Biochemist: The target is a DUF3006 domain-containing protein from Desulfosporosinus.

Target sequence: MLVVFEREEDNHKAVLERSDGTTFDVDRAQIPEAAQPGDCLDIQADGKIILVPEETKKRKERVKKLMDELWE

Starting nanobody sequence: EVQLVESGGGLVQPGGSLRLSCAASGFTFSRYFMAWFRQAPGKEREFVAESFGGNLINYGASVVGRFTMSRDDSKNTVYLQMNSLRAEDTAVYYCAARDHDSYDPNYDYWGQGTLVTVSS

Predicted complex (target, then binder):
Amino acid sequence: MLVVFEREEDNHKAVLERSDGTTFDVDRAQIPEAAQPGDCLDIQADGKIILVPEETKKRKERVKKLMDELWE
Amino acid sequence: EVQLVESGGGLVQPGGSLRLSCAASGFTFSRYFMAWFRQAPGKEREFVAESFGGNLINYGASVVGRFTMSRDDSKNTVYLQMNSLRAEDTAVYYCAARDHDSYDPNYDYWGQGTLVTVSS
């Protein structure tokens, strides 16, 4: 399941966002150490959470397009 | 044919405990995320818990700390251990399943439900 790492909370929780905009918390230790807010993650069938750099790149490109359109 | 069959519901006093089971068949269980939902009379269906596999479980705010979800892939079964039950936990409890690869957050398969009544 594809999610977005939305933010980190003070109690070692990471907030993940689903495609419908709803959120849920997981322990920060359950996501990759290299993950940062704005990164796309995939929840595997066995519960492992991995980085998905190609999805992160696609998301950043969509945001950049929107910002460029606002400034033209 | 996909089937989800809940069991273990019943009448229990406030502060009591129940354990619900959901037996699954007709799909590759290890590829599915599993969840519990509940619906009280006259209310909308409420999220209770979901298992993403392994130890990754998300709980609803109203049940966190009191309910424990688990799954046994060798038996194609999920469980809900309900402790410190309250009158507001009275509902029909549903088991649900979705493909872990689906981008749609909605659950595709639902059981018929098992009734839990918490009353003195």

Structural biologist: All structures and outcomes here are computed predictions rather than measurements.

Biochemist: Numbering sequentially along each chain, what does N to V at position 58 in the nanobody's CDR2 do?

Structural biologist: It is predicted to strengthen binding and is carried forward. Both side chains lie against target F24, but nonpolar valine probably suits that ring better. The pose also shifts: binder F47 reaches target R18, while binder F52 leaves target F24.

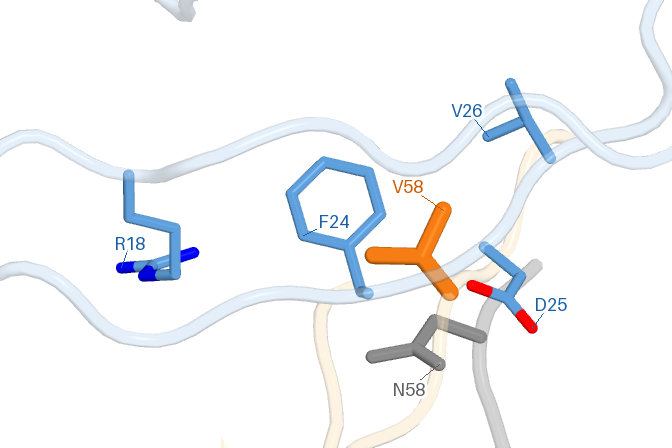
N to V at position 58 near target R18, F24, D25 and V26, with the old side chain gray, the new orange and the target blue. Here and below, any dashes link polar atoms that lie close in one sampled model; some don't hold up in repeat predictions, and the text doesn't count them.

Biochemist: And G to S at position 53?

Structural biologist: The calculation disfavors it. Binder G53 makes backbone hydrogen bonds with target A45 and G47, whereas serine yields no reliable pose. That close approach may leave little room for a side chain.

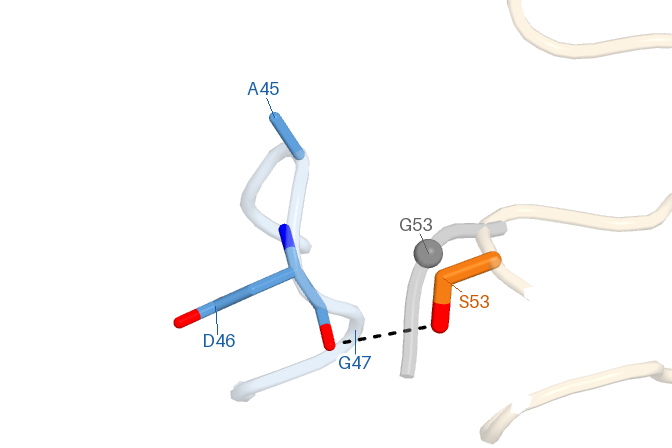
G to S at position 53, near target A45, D46 and G47.

Biochemist: What about L to I at position 56 with Y to W at position 103, in CDR3?

Structural biologist: The pair is predicted to be very harmful. In the parent sequence, L56 rests on target G47 and I49, and Y103 on target D42 and E55. The variant cannot be placed confidently, and this comparison alone blames neither mutation.

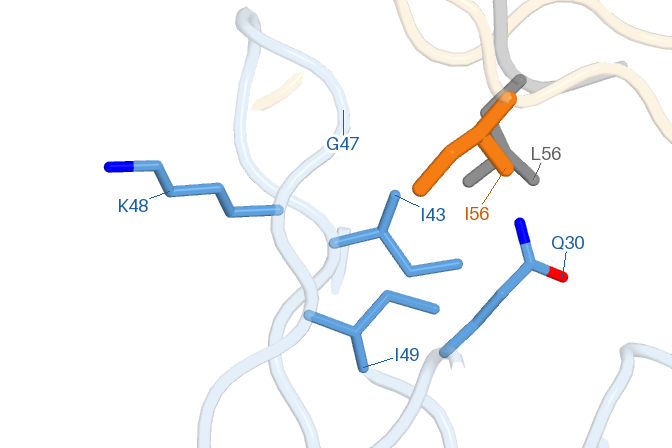
L to I at position 56, near target Q30, I43, G47, K48 and I49.

Biochemist: H to S at position 100?

Structural biologist: It is predicted to be harmless but no help, so the parent sequence stays. Serine touches target A45 as histidine does, suggesting that the ring is dispensable here.

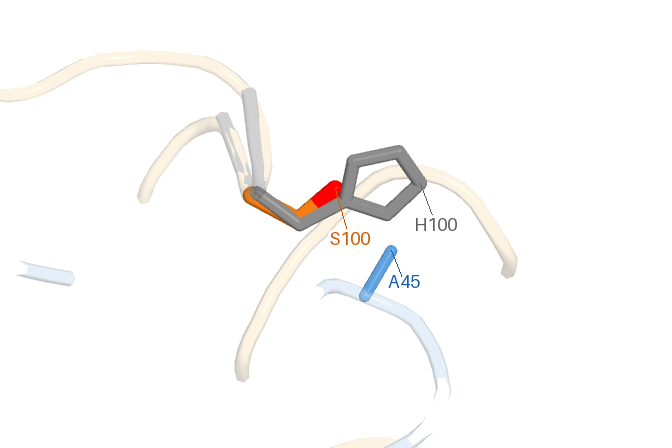
H to S at position 100, beside target A45.

Biochemist: And L to I at position 56 alone?

Structural biologist: That is predicted to weaken binding greatly, leaving no dependable pose. Isoleucine branches nearer the backbone than leucine and may fit poorly against target G47 and I49, given its present CDR2 neighbors.

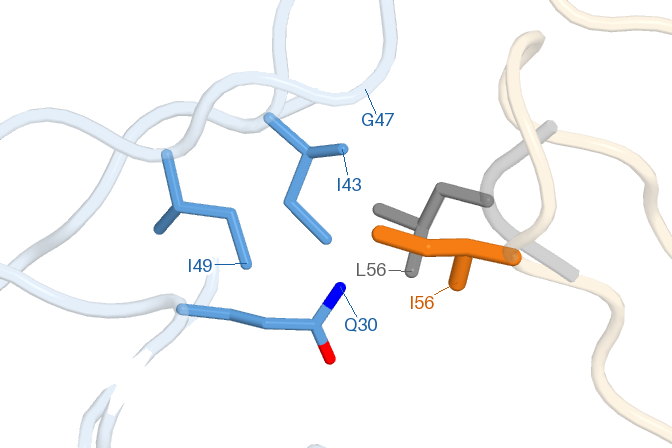
L to I at position 56, near target Q30, I43, G47 and I49.

Biochemist: How does H to K at position 100 fare?

Structural biologist: It is strongly disfavored by the calculation, and the pose becomes uncertain. Histidine and serine both sit against target A45, so lysine's length or positive charge may be the problem.

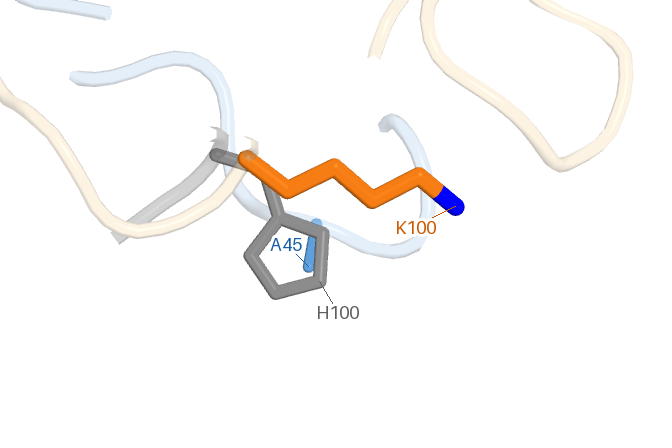
H to K at position 100, beside target A45.

Biochemist: Take G to E at position 53 with Y to F at position 103.

Structural biologist: This variant is predicted to bind far more weakly, with no convincing pose. Glutamate could crowd the backbone pairing and repel target D46. Phenylalanine also removes a hydroxyl from the ring beside target D42 and E55, so the cause is unresolved.

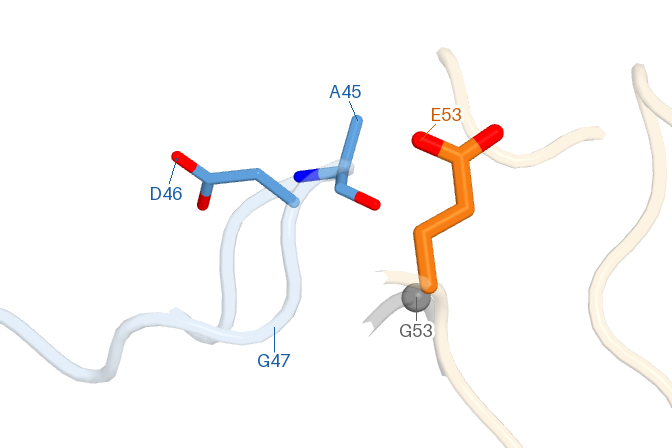
G to E at position 53, near target A45, D46 and G47.

Biochemist: What happens with F to L at position 33, in CDR1?

Structural biologist: Predicted binding is about unchanged, and phenylalanine stays. Leucine keeps target A45 but loses Q44. Binder E50 gives up its salt bridge to target R18, while binder D104 reaches target M1 and R18, perhaps compensating.

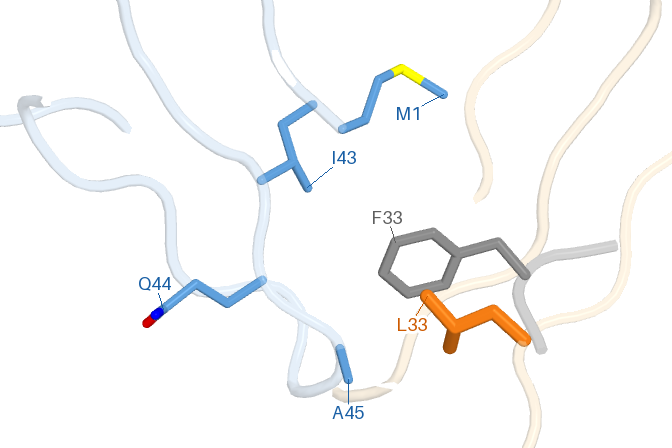
F to L at position 33, near target M1, I43, Q44 and A45.

Biochemist: Suppose we combine L to I at position 56, H to S at position 100 and Y to W at position 103.

Structural biologist: The calculation strongly disfavors that, and no reliable pose emerges. Isoleucine alone already unsettles the fit against target G47 and I49, so this says little about the CDR3 mutations.

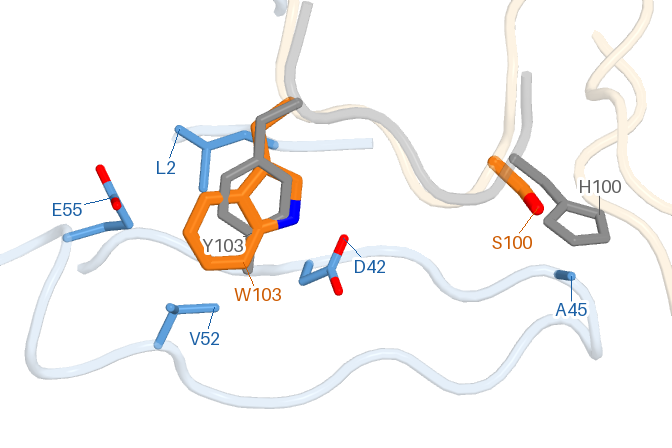
Y to W at position 103 and H to S at position 100, near target L2, D42, A45, V52 and E55.

Biochemist: What about F to M at position 52, N to L at position 55 and L to I at position 56?

Structural biologist: Together they are predicted to be helpful and give the new parent sequence. In a shifted pose, binder M52 keeps target M1 and I43 and adds F24. Where binder N55 has no stable contact, L55 lies along target D46, G47 and K48, its backbone hydrogen-bonding to target Q30 and D46. Binder I56 adds target V26 and I43. Its new neighbors apparently accommodate isoleucine, though no single mutation can take the credit.

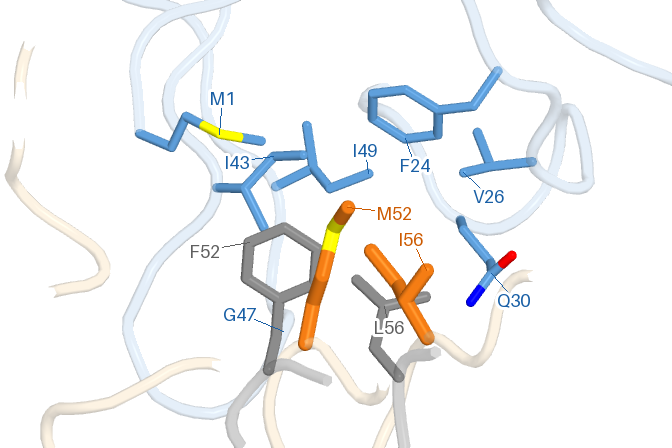
F to M at position 52 and L to I at position 56, near target M1, F24, V26, Q30, I43, G47 and I49.

Biochemist: Next, G to R at position 53 with R to K at position 98?

Structural biologist: A much weaker interaction is predicted, without a trustworthy pose. Binder G53 now just grazes target A45 through G47, but arginine may still be too bulky. Lysine retains the positive charge that binder R98 holds near target R18. Their separate effects are unknown.

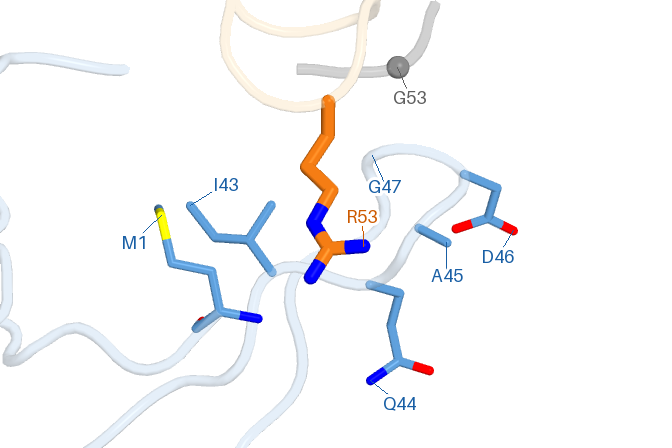
G to R at position 53, near target M1 and I43 through G47.

Biochemist: And F to S at position 33?

Structural biologist: It is predicted to be very harmful. The binder's ring covers target M1, I43, Q44 and A45, while serine gives no confident placement. Since leucine is tolerated earlier, the loss of nonpolar bulk probably matters.

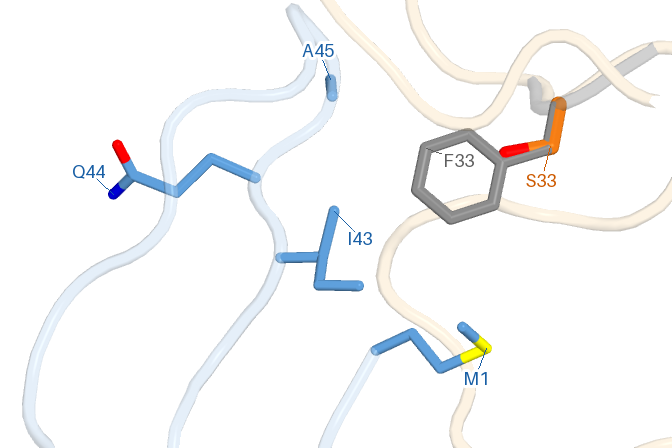
F to S at position 33, laid onto the earlier design's pose, near target M1, I43, Q44 and A45.

Biochemist: L to Q at position 55?

Structural biologist: This is predicted to weaken binding. Glutamine holds none of leucine's contacts steadily, the pose shifts, and binder G54 loses its backbone hydrogen bond to target D46. Leucine's nonpolar packing may be what seats this loop.

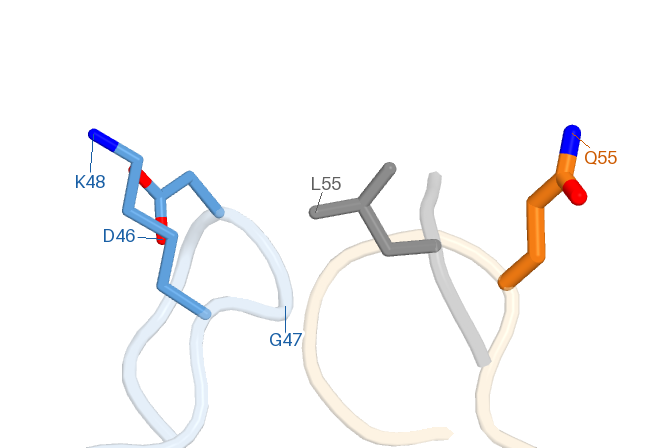
L to Q at position 55, near target D46, G47 and K48.

Biochemist: How about I to Y at position 56, Y to V at position 103 and P to R at position 105?

Structural biologist: The set is heavily disfavored by the calculation, and its pose is unresolved. Tyrosine may overfill the space by target V26, I43 and I49. However, the other mutations could disturb binder Y103's backbone hydrogen bond to target S19 and binder P105's contact with target D20.

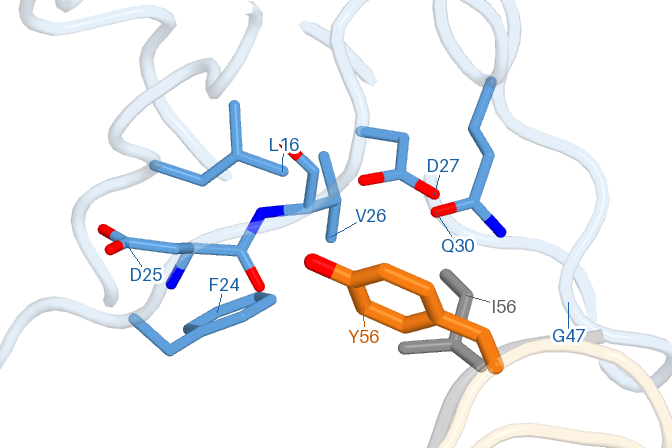
I to Y at position 56, laid onto the earlier design's pose, near target L16, F24 through D27, Q30 and G47.

Biochemist: And M to R at position 52 with L to K at position 55?

Structural biologist: Predicted binding falls sharply, with no credible pose. One positive charge would face nonpolar target M1, F24 and I43, and the other would approach target K48. Either could be costly.

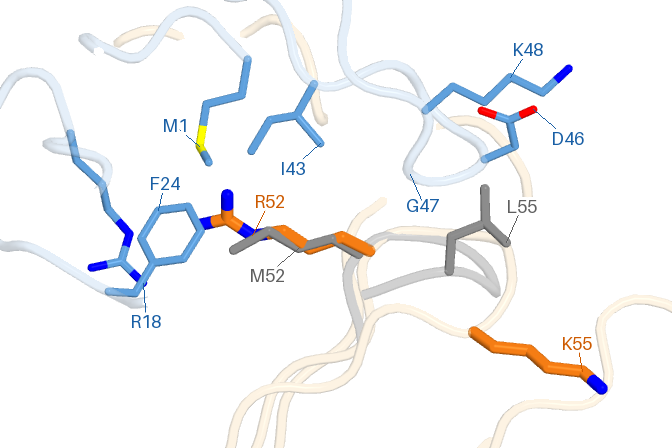
M to R at position 52 and L to K at position 55, laid onto the earlier design's pose, near target M1, R18, F24, I43 and D46 through K48.

Biochemist: What do F to W at position 33 and S to Y at position 102 do?

Structural biologist: They are predicted to strengthen binding, and both are kept. Binder W33 still covers target M1 and I43 and hydrogen-bonds to the backbone of target A45, which phenylalanine's ring cannot do. Binder Y102 only brushes target M1, where serine has no lasting contact, but binder Y103 now lies against target M1, R18 and D20. Either mutation may contribute.

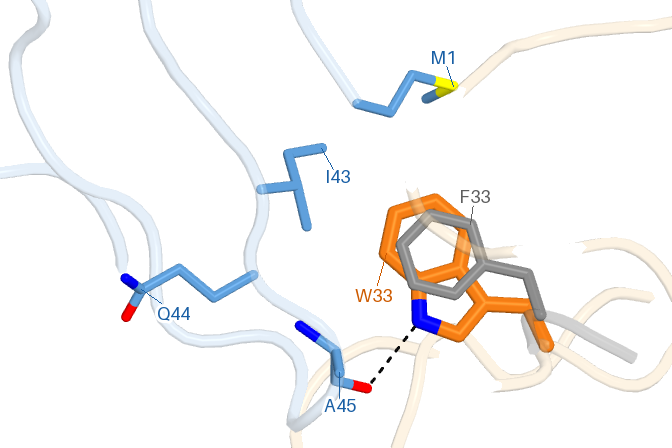
F to W at position 33, near target M1, I43, Q44 and A45.

Biochemist: Then I to T at position 56 with Y to F at position 102?

Structural biologist: That variant is predicted to bind much more weakly. Threonine hydrogen-bonds to target Q30 and the G47 backbone but abandons target V26, I43 and I49. Binder F102 loses the light touch on target M1. The lost nonpolar packing is a plausible cause, though not isolated.

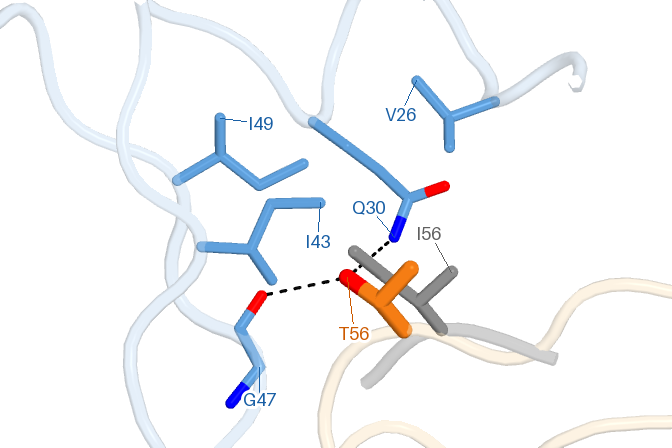
I to T at position 56, near target V26, Q30, I43, G47 and I49.

Biochemist: What about returning W to F at position 33 and M to F at position 52?

Structural biologist: The calculation strongly disfavors the pair. Both rings still pack against the target, but the side-chain hydrogen bond to target A45 disappears, as do binder L55's backbone bonds to target Q30 and D46. A regained salt bridge from binder E50 to target R18 apparently cannot compensate.

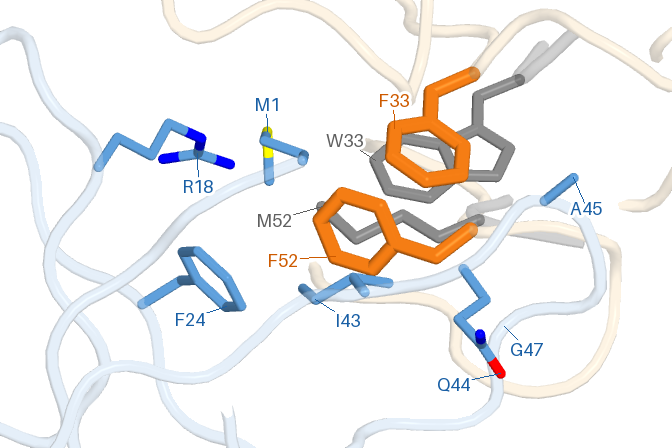
M to F at position 52 and W to F at position 33, near target M1, R18, F24, I43, Q44, A45 and G47.

Biochemist: And S to T at position 30 with Y to W at position 103?

Structural biologist: This variant is predicted to bind more tightly and is kept. Binder T30, like serine, only skims target A45. Binder W103 retains target M1, R18 and D20 and adds a hydrogen bond to D20, making it the likelier contributor, though the two are not separated.

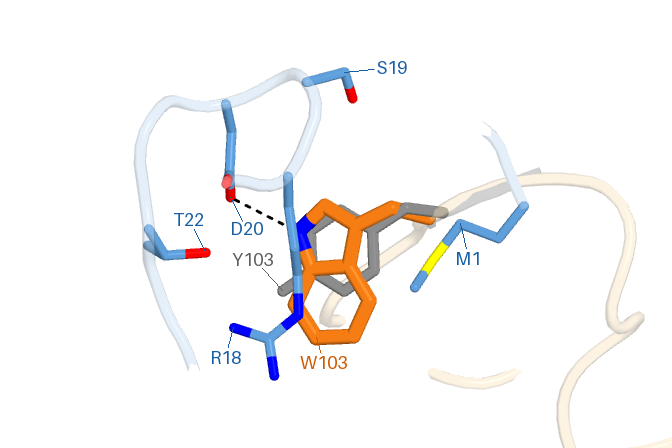
Y to W at position 103, near target M1, R18, S19, D20 and T22.

Biochemist: Which design is best overall?

Structural biologist: That last one. It is predicted to bind far better than the start, with moderate confidence in its interface.

Final sequence: EVQLVESGGGLVQPGGSLRLSCAASGFTFTRYWMAWFRQAPGKEREFVAESMGGLIIVYGASVVGRFTMSRDDSKNTVYLQMNSLRAEDTAVYYCAARDHDYWDPNYDYWGQGTLVTVSS

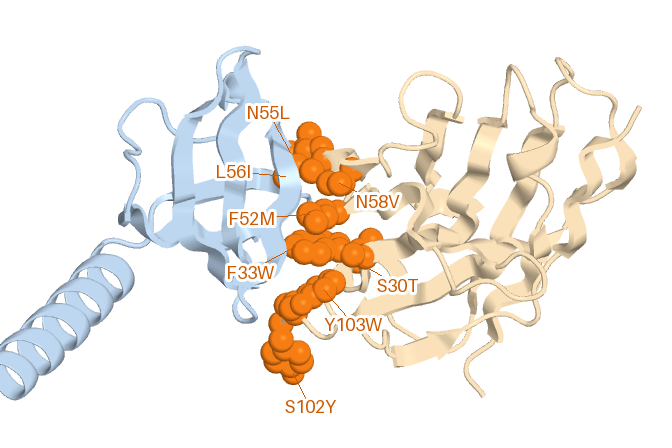
The final complex, with the target pale blue, the binder pale orange and side chains differing from the start as orange spheres.

Biochemist: So what does this target want from a binder?

Structural biologist: The predictions favor nonpolar CDR2 side chains: M52 and V58 against target F24, L55 along target D46 through K48, and I56 against target V26 and I49. Isoleucine is favored only alongside M52 and L55. Backbone hydrogen bonds from binder G54 and L55 to target D46 appear to secure the loop.

They also favor large rings that can donate a hydrogen bond: binder W33 over target M1, I43 and A45, and binder W103 against target M1, R18 and D20. Binder H100 pairs its backbone with target M1, though serine is tolerated there in an earlier design.

The calculations argue against replacing binder G53, and against serine at 33, glutamine at 55 or lysine at 100. Charge at 52 or 55, and threonine or tyrosine at 56, also look unfavorable, though only from combined mutations.